# Antibody Fv variants against the molybdopterin synthase sulfur carrier subunit

Target, the molybdopterin synthase sulfur carrier subunit from Bacillales: MIKVLFFAHVKEKAGVYEASIDQNLMTVAQIRAYLKTTYEIGESDRVMIAVNEMYADDRREVRSGDVVAVIPPVSGG

Starting Fv, with each chain numbered sequentially: VH: QVQLVESGGGVVQPGRSLRLSCAASGFTFGDYDMHWVRQAPGKGLEWVAVIFPDPGYTYSVDSVKGRFTISRDNSKNTLFLQMNSLRAEDTAVYYCAKQLSREIIFGVMGVWGQGTTVTVSS VL: QSVLTQPPSVSAAPGQKVTISCSGSSSSLRYAYFSWYQQLPGTAPKLLIYDNNKRASGIPDRFSGSKSGTSTTLGITGLQTGDEADYYCGTLDFELPGVVFGGGTKLTVL

Predicted complex (target, then binder):
């Protein structure tokens, strides 16, 4: 299971503060597609992605047991 | 050698404003998350805010939201904290802190300044 | 919400070992990566431990960190009078979001 943690207003948008993805391997790009499809968290939300407390680009591989953090910008900041 | 030097503290009345500055040297300032942390007299540490390399990304503790704004000028290697509508409970030493590394998610303060004192009293 | 609870004080003799606990209140802290900071009297804090068990640069190996569930422990062996300080645990709290610190533990070396 890949664990996903939602920060700030994205947890309100997702309706949960965490989710689990039943996959052995995904890229961060595939994680972003999952977020768009499942929670309507897309490009306009401009989220940063971290994997196991490390900022990650779209090519980063994410495996079962990893923790993904979804970190949005703060509007008006 | 990494150096962080805070300034702009002072004694002000409630409801007034102050702007803190933190001059940074010895590292590529624009690459790092930067923090403000405060410590009221005789109390523990309280995290105040973070700003990311992209300065449109910030977070702050709920008690200062709407009153404090963290910002940075990467061309001048300077971090700022604009503090508006100051209250007595904002009285503290304010520390500037550099995130430990570019790769670790925010929240690990690797280098700290010596702090600047803000006193809010009538 | 996430609260990090530390004992207000601990003490031990020079040369002894001491541990300082930091107990997390929220189940979301089971994913957390903890840090420890030392604040000597009249000085700014200094990073000791990050990522639960990694020592910051220049920190001697008599300082160690560990995590169990939502809690973390700082260990100090070979205690010296210069270790007398306040010690804070800290972590990123996803629910706030933001950084939270424990209330601090005063270490006295007797």
């Amino acid at each position: 299971m890949i664990k996903v943690l939602f920060f700030a207003h994205v947890k309100e948008k997702a309706g949960v503060y965490e989710a689990s993805i039943d996959q052995n391997l995904m890229t961060v790009a595939q994680i972003r597609a999952y977020l768009k499809t499942t929670y309507e968290i897309g490009e306009s939300d401009r989220v940063m992605i971290a994997v196991n407390e490390m900022y990650a680009d779209d090519r980063r591989e994410v495996r079962s047991g990893d923790v993904v953090a979804v970190i949005p910008p703060v509007s008006g900041g | 050698q990494v150096q962080l030097v805070e300034s702009g503290g002072g004694v002000v009345q409630p409801g007034r404003s102050l702007r803190l500055s933190c001059a940074a040297s010895g590292f590529t300032f624009g690459d790092y998350d930067m923090h403000w942390v405060r410590q009221a007299p005789g109390k523990g540490l309280e995290w105040v805010a973070v700003i990311f390399p992209d300065p449109g990304y910030t977070y702050s503790v709920d008690s200062v939201k709407g009153r404090f704004t963290i910002s940075r000028d990467n061309s001048k290697n300077t971090l700022f904290l604009q503090m508006n509508s100051l209250r007595a409970e904002d009285t503290a030493v304010y520390y500037c802190a550099k995130q430990l590394s570019r790769e670790i998610i925010f929240g690990v303060m690797g280098v700290w300044g010596q702090g600047t004192t803000v006193t809010v009293s009538s | 919400q996430s609260v990090l609870t530390q004992p207000p004080s601990v003490s031990a003799a020079p040369g002894q070992k001491v541990t300082i606990s930091c107990s997390g209140s929220s189940s979301s802290l089971r994913y957390a990566y903890f840090s420890w900071y030392q604040q000597l009297p009249g000085t700014a804090p200094k990073l000791l431990i990050y990522d639960n068990n990694k020592r910051a640069s220049g920190i001697p190996d008599r300082f160690s960190g560990s995590k169990s569930g939502t809690s973390t422990t700082l260990g100090i062996t070979g205690l010296q009078t210069g270790d007398e300080a306040d010690y804070y645990c800290g972590t990123l709290d996803f629910e706030l979001p933001g950084v939270v610190f424990g209330g601090g533990t005063k270490l006295t070396v007797l």

All structures and effects on binding described here come from prediction, and none has been measured.

## Design 1: light E95K

Light E95K, in CDR-L3, is a far poorer predicted binder than the starting Fv, which remains the reference. The glutamate hydrogen-bonds through its backbone to target K11, on a helix, whereas the lysine variant cannot be placed reliably on the target. A backbone bond could in principle survive the substitution, so the likelier problem is the new positive charge beside the target lysine.

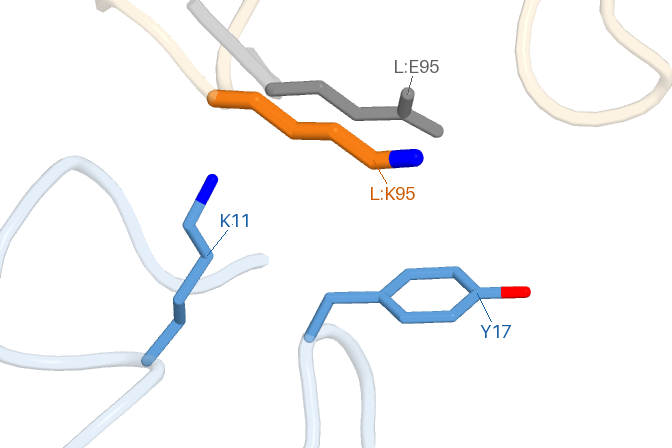
Light E95K overlaid on the reference pose near target K11 and Y17, with the old side chain gray, the new one orange and target residues blue. In every panel, a dashed line is a polar contact in that particular model; a bond that most other predictions lack is treated as absent in the text.

## Design 2: heavy I105Y

Heavy I105Y ranks far below the reference. This CDR-H3 isoleucine nestles against target A50, E53, Y55 and I71, and its main chain hydrogen-bonds to that of target E53. With tyrosine, no dependable binding arrangement emerges. The site probably suits a compact aliphatic group and cannot take a long, polar-tipped ring without disturbing the backbone pairing.

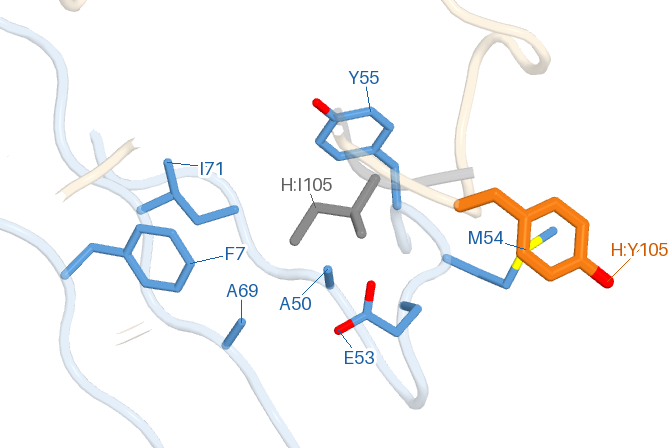
Heavy I105Y overlaid on the reference pose, with target residues including A50, E53, Y55 and I71.

## Design 3: heavy Y57S

The calculation strongly disfavors heavy Y57S, in CDR-H2. The tyrosine lies against target M48, P72 and P73 and hydrogen-bonds to the backbone of target R46. The serine variant has no well-defined position on the target. Aromatic rings pack well on proline and methionine, and serine is presumably too small to cover that surface or reach the backbone partner.

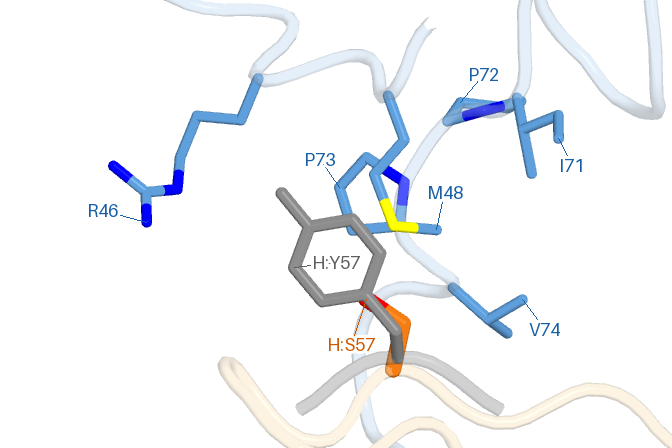
Heavy Y57S overlaid on the reference pose near target R46, M48, P72 and P73.

## Design 4: heavy Y59E

Heavy Y59E is predicted to be highly deleterious. This CDR-H2 tyrosine rests on target I71 and V74 and forms a hydrogen bond with the backbone of target P72. With glutamate the complex is too uncertain to read contacts from. A plausible cause is the cost of putting a carboxylate against a nonpolar patch while giving up the ring that covers it.

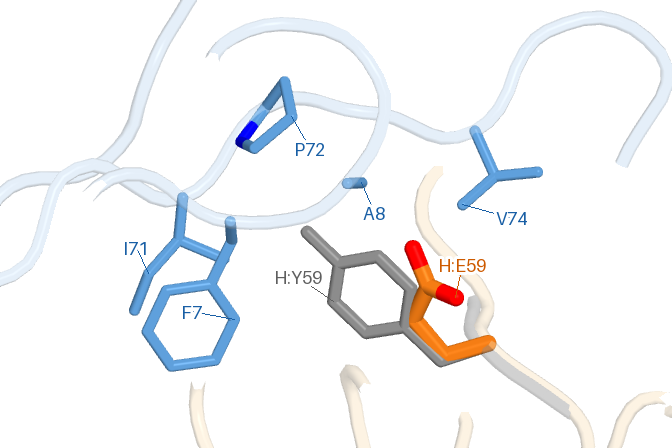
Heavy Y59E overlaid on the reference pose near target F7, A8, I71, P72 and V74.

## Design 5: light P97D

Light P97D is a far better predicted binder and becomes the reference. The CDR-L3 proline offers only packing, against target F7 and A8. Aspartate stays in contact with target A8, hydrogen-bonds to its backbone and forms a salt bridge with target K11. Elsewhere, light Y31 picks up a contact with target V67.

The gain most likely comes from a short carboxylate that can serve both a backbone amide and the nearby lysine. Together with design 1, this suggests that the surface around target K11 prefers acidic partners.

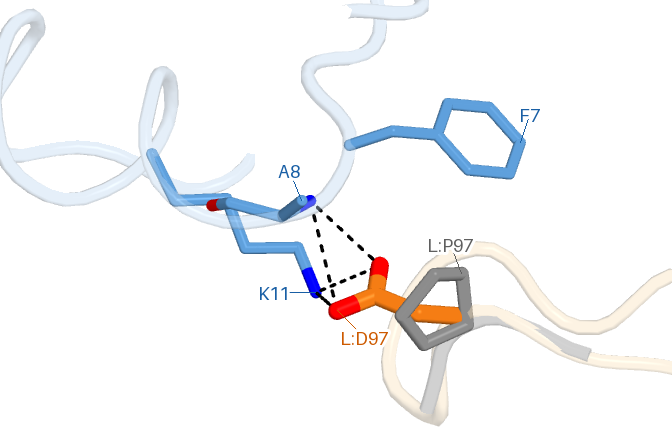
Light P97D with target F7, A8 and K11.

## Design 6: light A32T

Light A32T, in CDR-L1, ranks higher, so the reference now carries light A32T+P97D. Neither alanine nor threonine makes a persistent contact with the target, and the contacts therefore leave the gain unexplained. A beta-branched side chain might help set the shape of the loop, but that is conjecture.

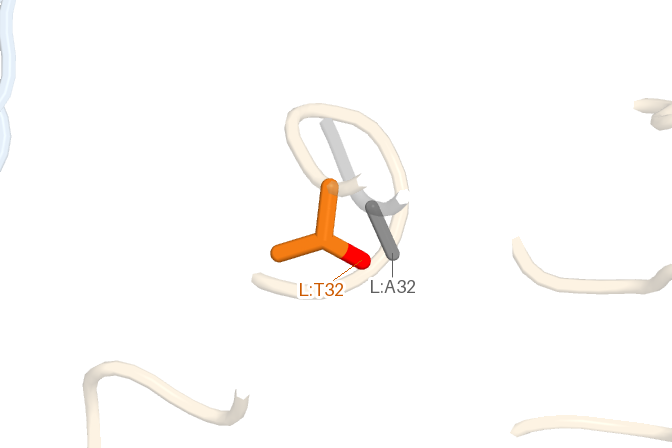
Light A32T, with no target residue near enough to be drawn.

## Design 7: heavy Y57I

Heavy Y57I ranks much lower than the reference and is not kept. Isoleucine still touches target M48 and P73, but gives up target P72 and the hydrogen bond to the target R46 backbone. The effect spreads: heavy D33 and heavy F52 both lose target Y55, and heavy I105 loses target A50. Hydrophobicity alone seems insufficient here, and the tyrosine may also help seat the neighboring heavy-chain loops.

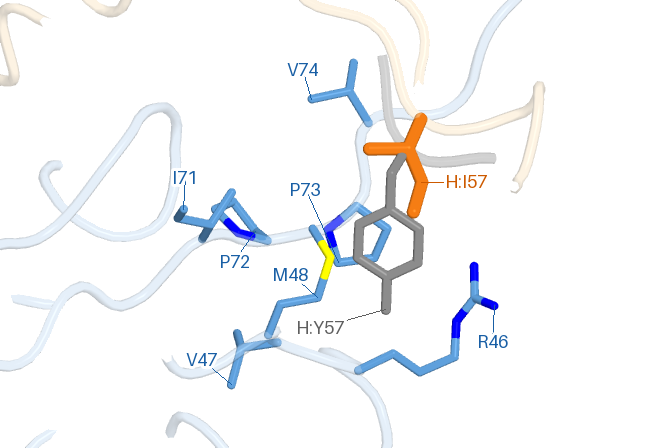
Heavy Y57I with target residues including R46, M48, P72 and P73.

## Design 8: light Y33S

Light Y33S is favored by the calculation, making light A32T+Y33S+P97D the reference. The CDR-L1 tyrosine leans on target loop residues N52 and E53. Serine instead hydrogen-bonds to target E53 through both its side chain and its backbone, and light Y31 gains a hydrogen bond to target E18. A small hydroxyl-bearing residue appears to match this acidic spot better than a ring does, perhaps because it lets the loop approach at a good hydrogen-bonding distance.

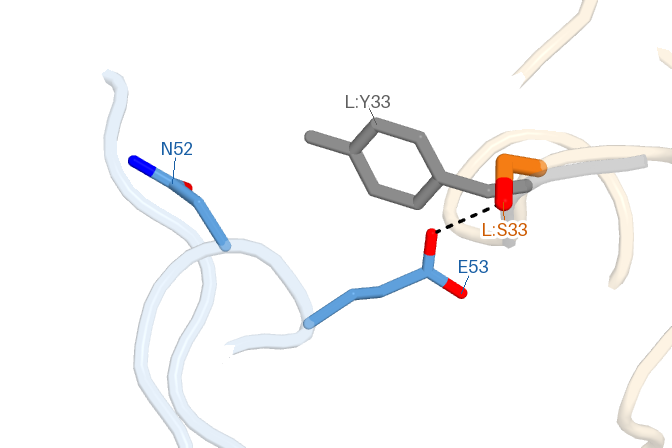
Light Y33S with target N52 and E53.

## Design 9: light L92W

With light L92W, the Fv is a much poorer predicted binder. The CDR-L3 leucine sits against target F7, a strand residue also contacted by heavy F106 and light F94. The tryptophan variant yields no trustworthy model of the complex. The space around that phenylalanine is probably too closely filled to admit an indole.

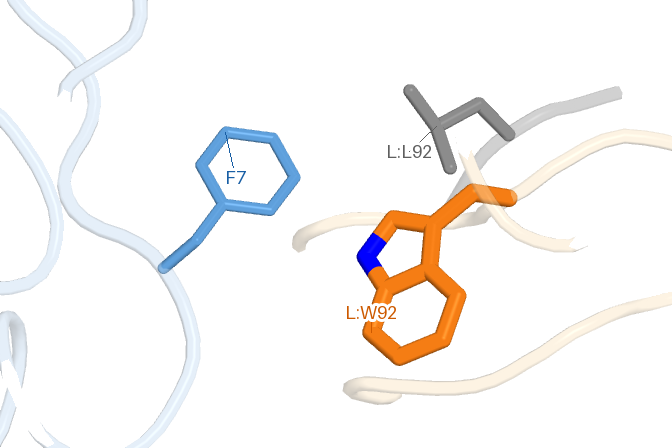
Light L92W with target F7.

## Design 10: heavy Y57S

Heavy Y57S, now made on the reference from design 8, ranks lower. This time the complex can be read, and of the tyrosine's partners serine retains only target P73. Heavy F52 comes away from target Y55, light Y31 loses its bond to target E18, and light F94 trades target Y17 for A69. The penalty is milder than in design 3, possibly because the revised light chain helps hold the Fv in place.

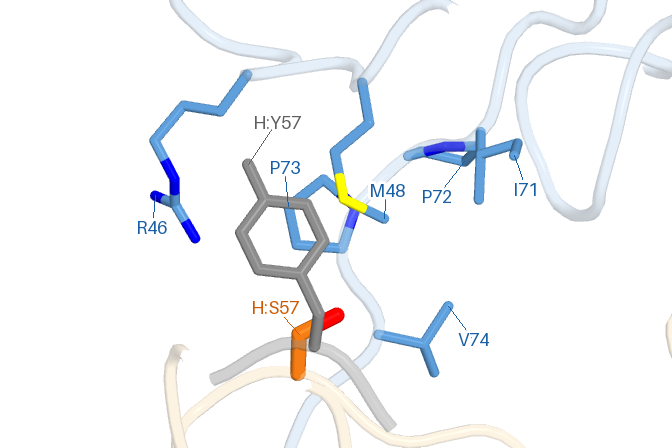
Heavy Y57S with target residues including R46, M48, P72 and P73.

## Design 11: light S33F

Light S33F is strongly disfavored. Phenylalanine restores ring packing on target N52 and E53 and keeps the backbone hydrogen bond to E53, but cannot make serine's side-chain bond. Across the interface, heavy Y57 gains a hydrogen bond to target R46, while heavy D54 loses its salt bridge to that arginine and heavy D33 and F52 lose target Y55. Both aromatics tried at light position 33 rank below serine, which suggests that bulk here interferes with how the Fv sits.

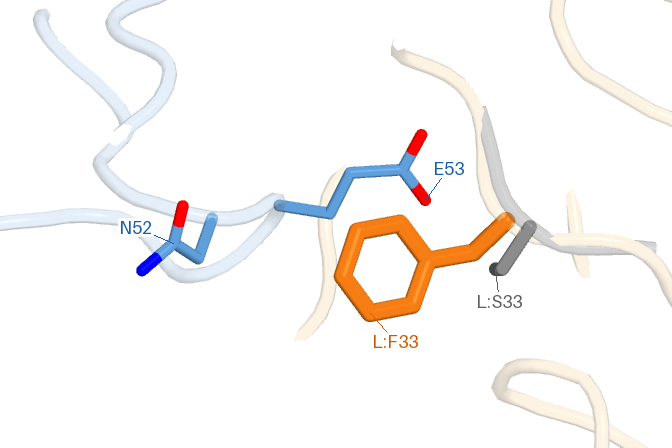
Light S33F with target N52 and E53.

## Design 12: light D97L

Light D97L falls far below the reference in the ranking. Leucine preserves the packing on target F7 and A8 but forfeits the hydrogen bond to the A8 backbone and the salt bridge to target K11. Light F94 also loses target K11 and Y17 while gaining A69, and the bond from light Y31 to target E18 disappears. Proline and leucine both pack here and both fare far worse than aspartate, pointing to the polar interactions as the source of its advantage.

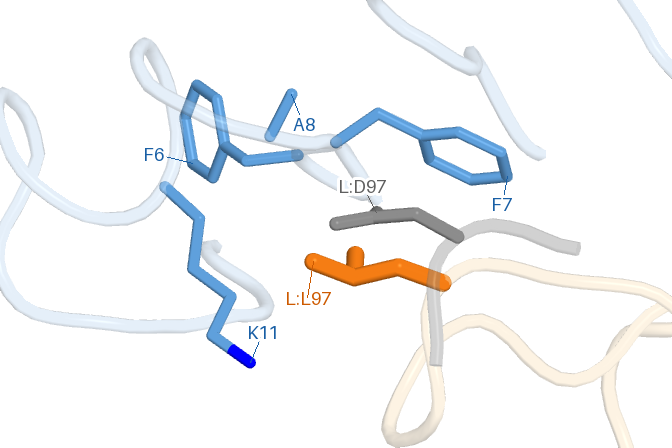
Light D97L with target F6, F7, A8 and K11.

## Design 13: heavy Y57D

Heavy Y57D is predicted to be severely deleterious. Where tyrosine spans target R46, M48, P72 and P73, aspartate leaves the Fv without a convincing placement. An acid near an arginine might look attractive, but the tyrosine's bond goes to the backbone of target R46, and its other partners are nonpolar. Aspartate is probably both too short and too polar.

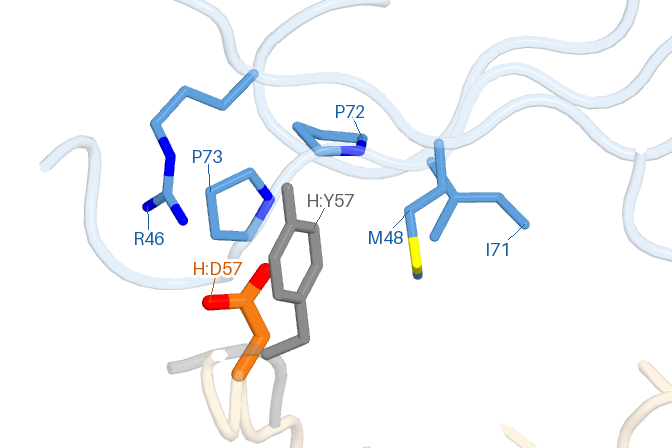
Heavy Y57D overlaid on the reference pose near target R46, M48, I71, P72 and P73.

## Design 14: heavy D33R

Heavy D33R, in CDR-H1, gives a far poorer predicted binder. The aspartate hydrogen-bonds to target Y55, and with arginine the prediction does not settle on a reliable complex. Heavy F52 and CDR-H3 also gather around that tyrosine, so a long cationic side chain likely crowds the site as well as removing a hydrogen-bond acceptor.

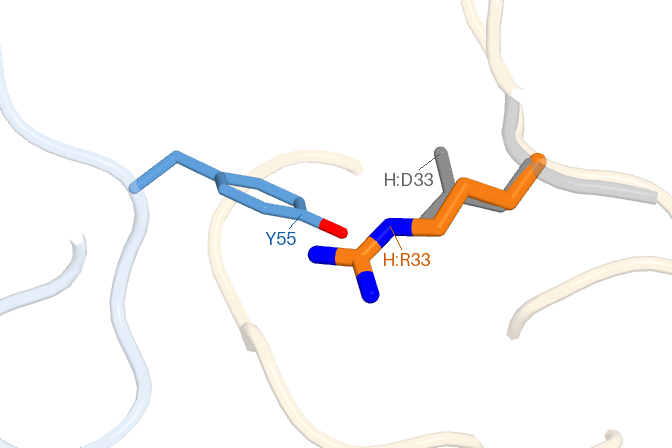
Heavy D33R overlaid on the reference pose beside target Y55.

## Design 15: heavy Y57I

Heavy Y57I, repeated with light S33 present, is disfavored, though less sharply than in design 7. Isoleucine again holds target M48 and P73 while missing R46 and P72. The same losses follow, between heavy D33 and F52 and target Y55, and between heavy I105 and target A50. New contacts from light F94 to target F6 and A69 do not compensate. The recurring pattern supports a role for the tyrosine in positioning its neighbors.

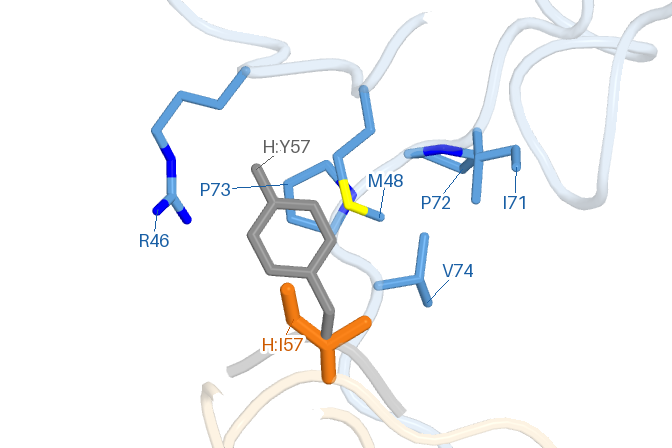
Heavy Y57I with target R46, M48, I71, P72, P73 and V74.

## Design 16: heavy D54S

Heavy D54S ranks below the reference. This CDR-H2 aspartate forms a salt bridge with target loop residue R46, whereas serine has no lasting contact with the target. The distant bond between light Y31 and target E18 is lost too. Removal of the charge pair is the simplest explanation, since a neutral hydroxyl is a weak stand-in for a carboxylate facing arginine.

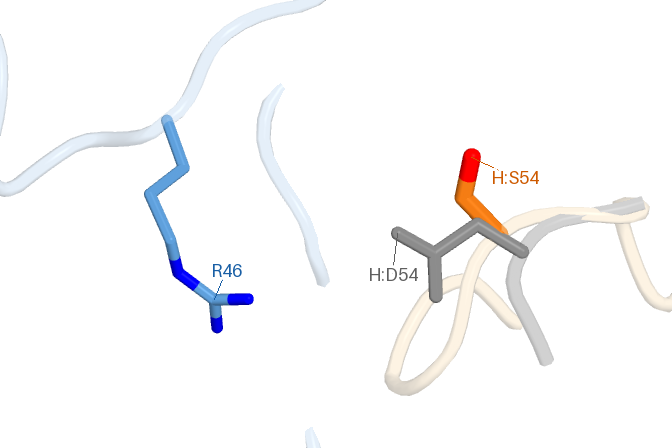
Heavy D54S with target R46.

## Design 17: light F94L

The calculation heavily disfavors light F94L. The CDR-L3 phenylalanine covers target L5, F7 and Y17, with its backbone hydrogen-bonded to target K11. Leucine contacts target F7 and I71 instead, and the Fv shifts on the target. Light L92 parts from target F7, and light Y31 no longer bonds to target E18. The broad, flat ring seems to fix the binding orientation in a way that leucine cannot.

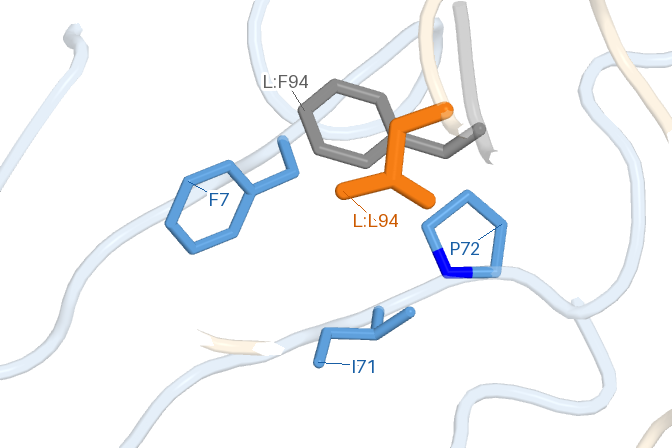
Light F94L, with the reference binder overlaid on the new pose, near target F7, I71 and P72.

## Design 18: heavy T58L

Heavy T58L is predicted to be about neutral, and the reference is unchanged. The CDR-H2 threonine only grazes target V74. Leucine packs against it, and heavy G56 gains a main-chain hydrogen bond to the same valine. Meanwhile light R30 and Y31 lose their salt bridge and hydrogen bond to target E18, and light F94 exchanges target Y17 for A69. Gains on one side of the interface appear to cancel losses on the other.

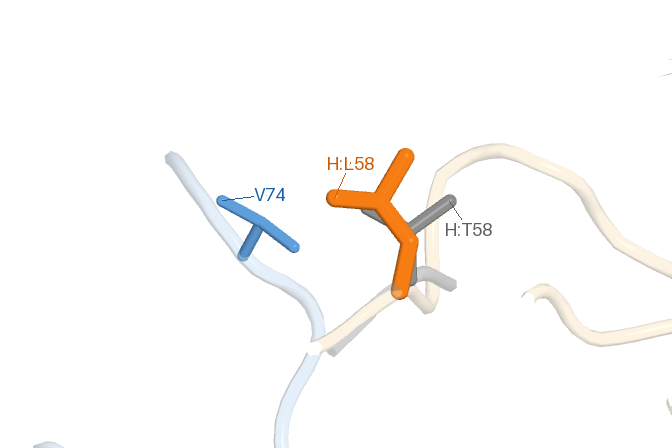
Heavy T58L with target V74.

## The final design and what the target wants

The best design overall is design 8, light A32T+Y33S+P97D. It is a far better predicted binder than the start, and its interface is modelled with confidence.

Final sequence: VH: QVQLVESGGGVVQPGRSLRLSCAASGFTFGDYDMHWVRQAPGKGLEWVAVIFPDPGYTYSVDSVKGRFTISRDNSKNTLFLQMNSLRAEDTAVYYCAKQLSREIIFGVMGVWGQGTTVTVSS VL: QSVLTQPPSVSAAPGQKVTISCSGSSSSLRYTSFSWYQQLPGTAPKLLIYDNNKRASGIPDRFSGSKSGTSTTLGITGLQTGDEADYYCGTLDFELDGVVFGGGTKLTVL

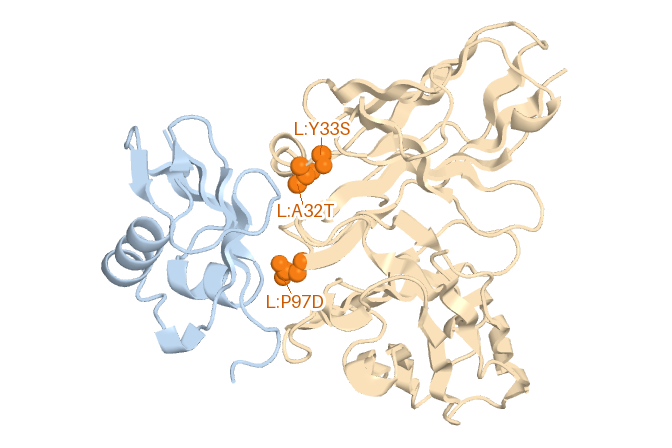
The whole final complex, with the target pale blue, the binder pale orange and the side chains that differ from the start as orange spheres.

On the heavy chain, the predictions favor tyrosines at 57 and 59, which together cover target M48 and the stretch from I71 to V74 while hydrogen-bonding to the target backbone. They favor a compact aliphatic residue, isoleucine, at heavy 105, where CDR-H3 pairs with the main chain of the target's E53 to Y55 loop. On the light chain, leucine at 92 and phenylalanine at 94 suit the nonpolar surface around target F7.

Around this core, the calculation prefers short polar side chains with specific partners: aspartate at light 97 for target K11 and the A8 backbone, aspartate at heavy 54 for target R46, aspartate at heavy 33 for target Y55, and serine at light 33 for target E53. Threonine at light 32 is also favored, without an evident contact to account for it.

The predictions argue against positive charge at light 95 or heavy 33, large rings at heavy 105, light 92 or light 33, and nonpolar residues at light 97. They likewise disfavor replacing the aromatics at heavy 57, heavy 59 and light 94 with the smaller or acidic residues tried. Extra packing at heavy 58 is tolerated, but brings no predicted gain in binding.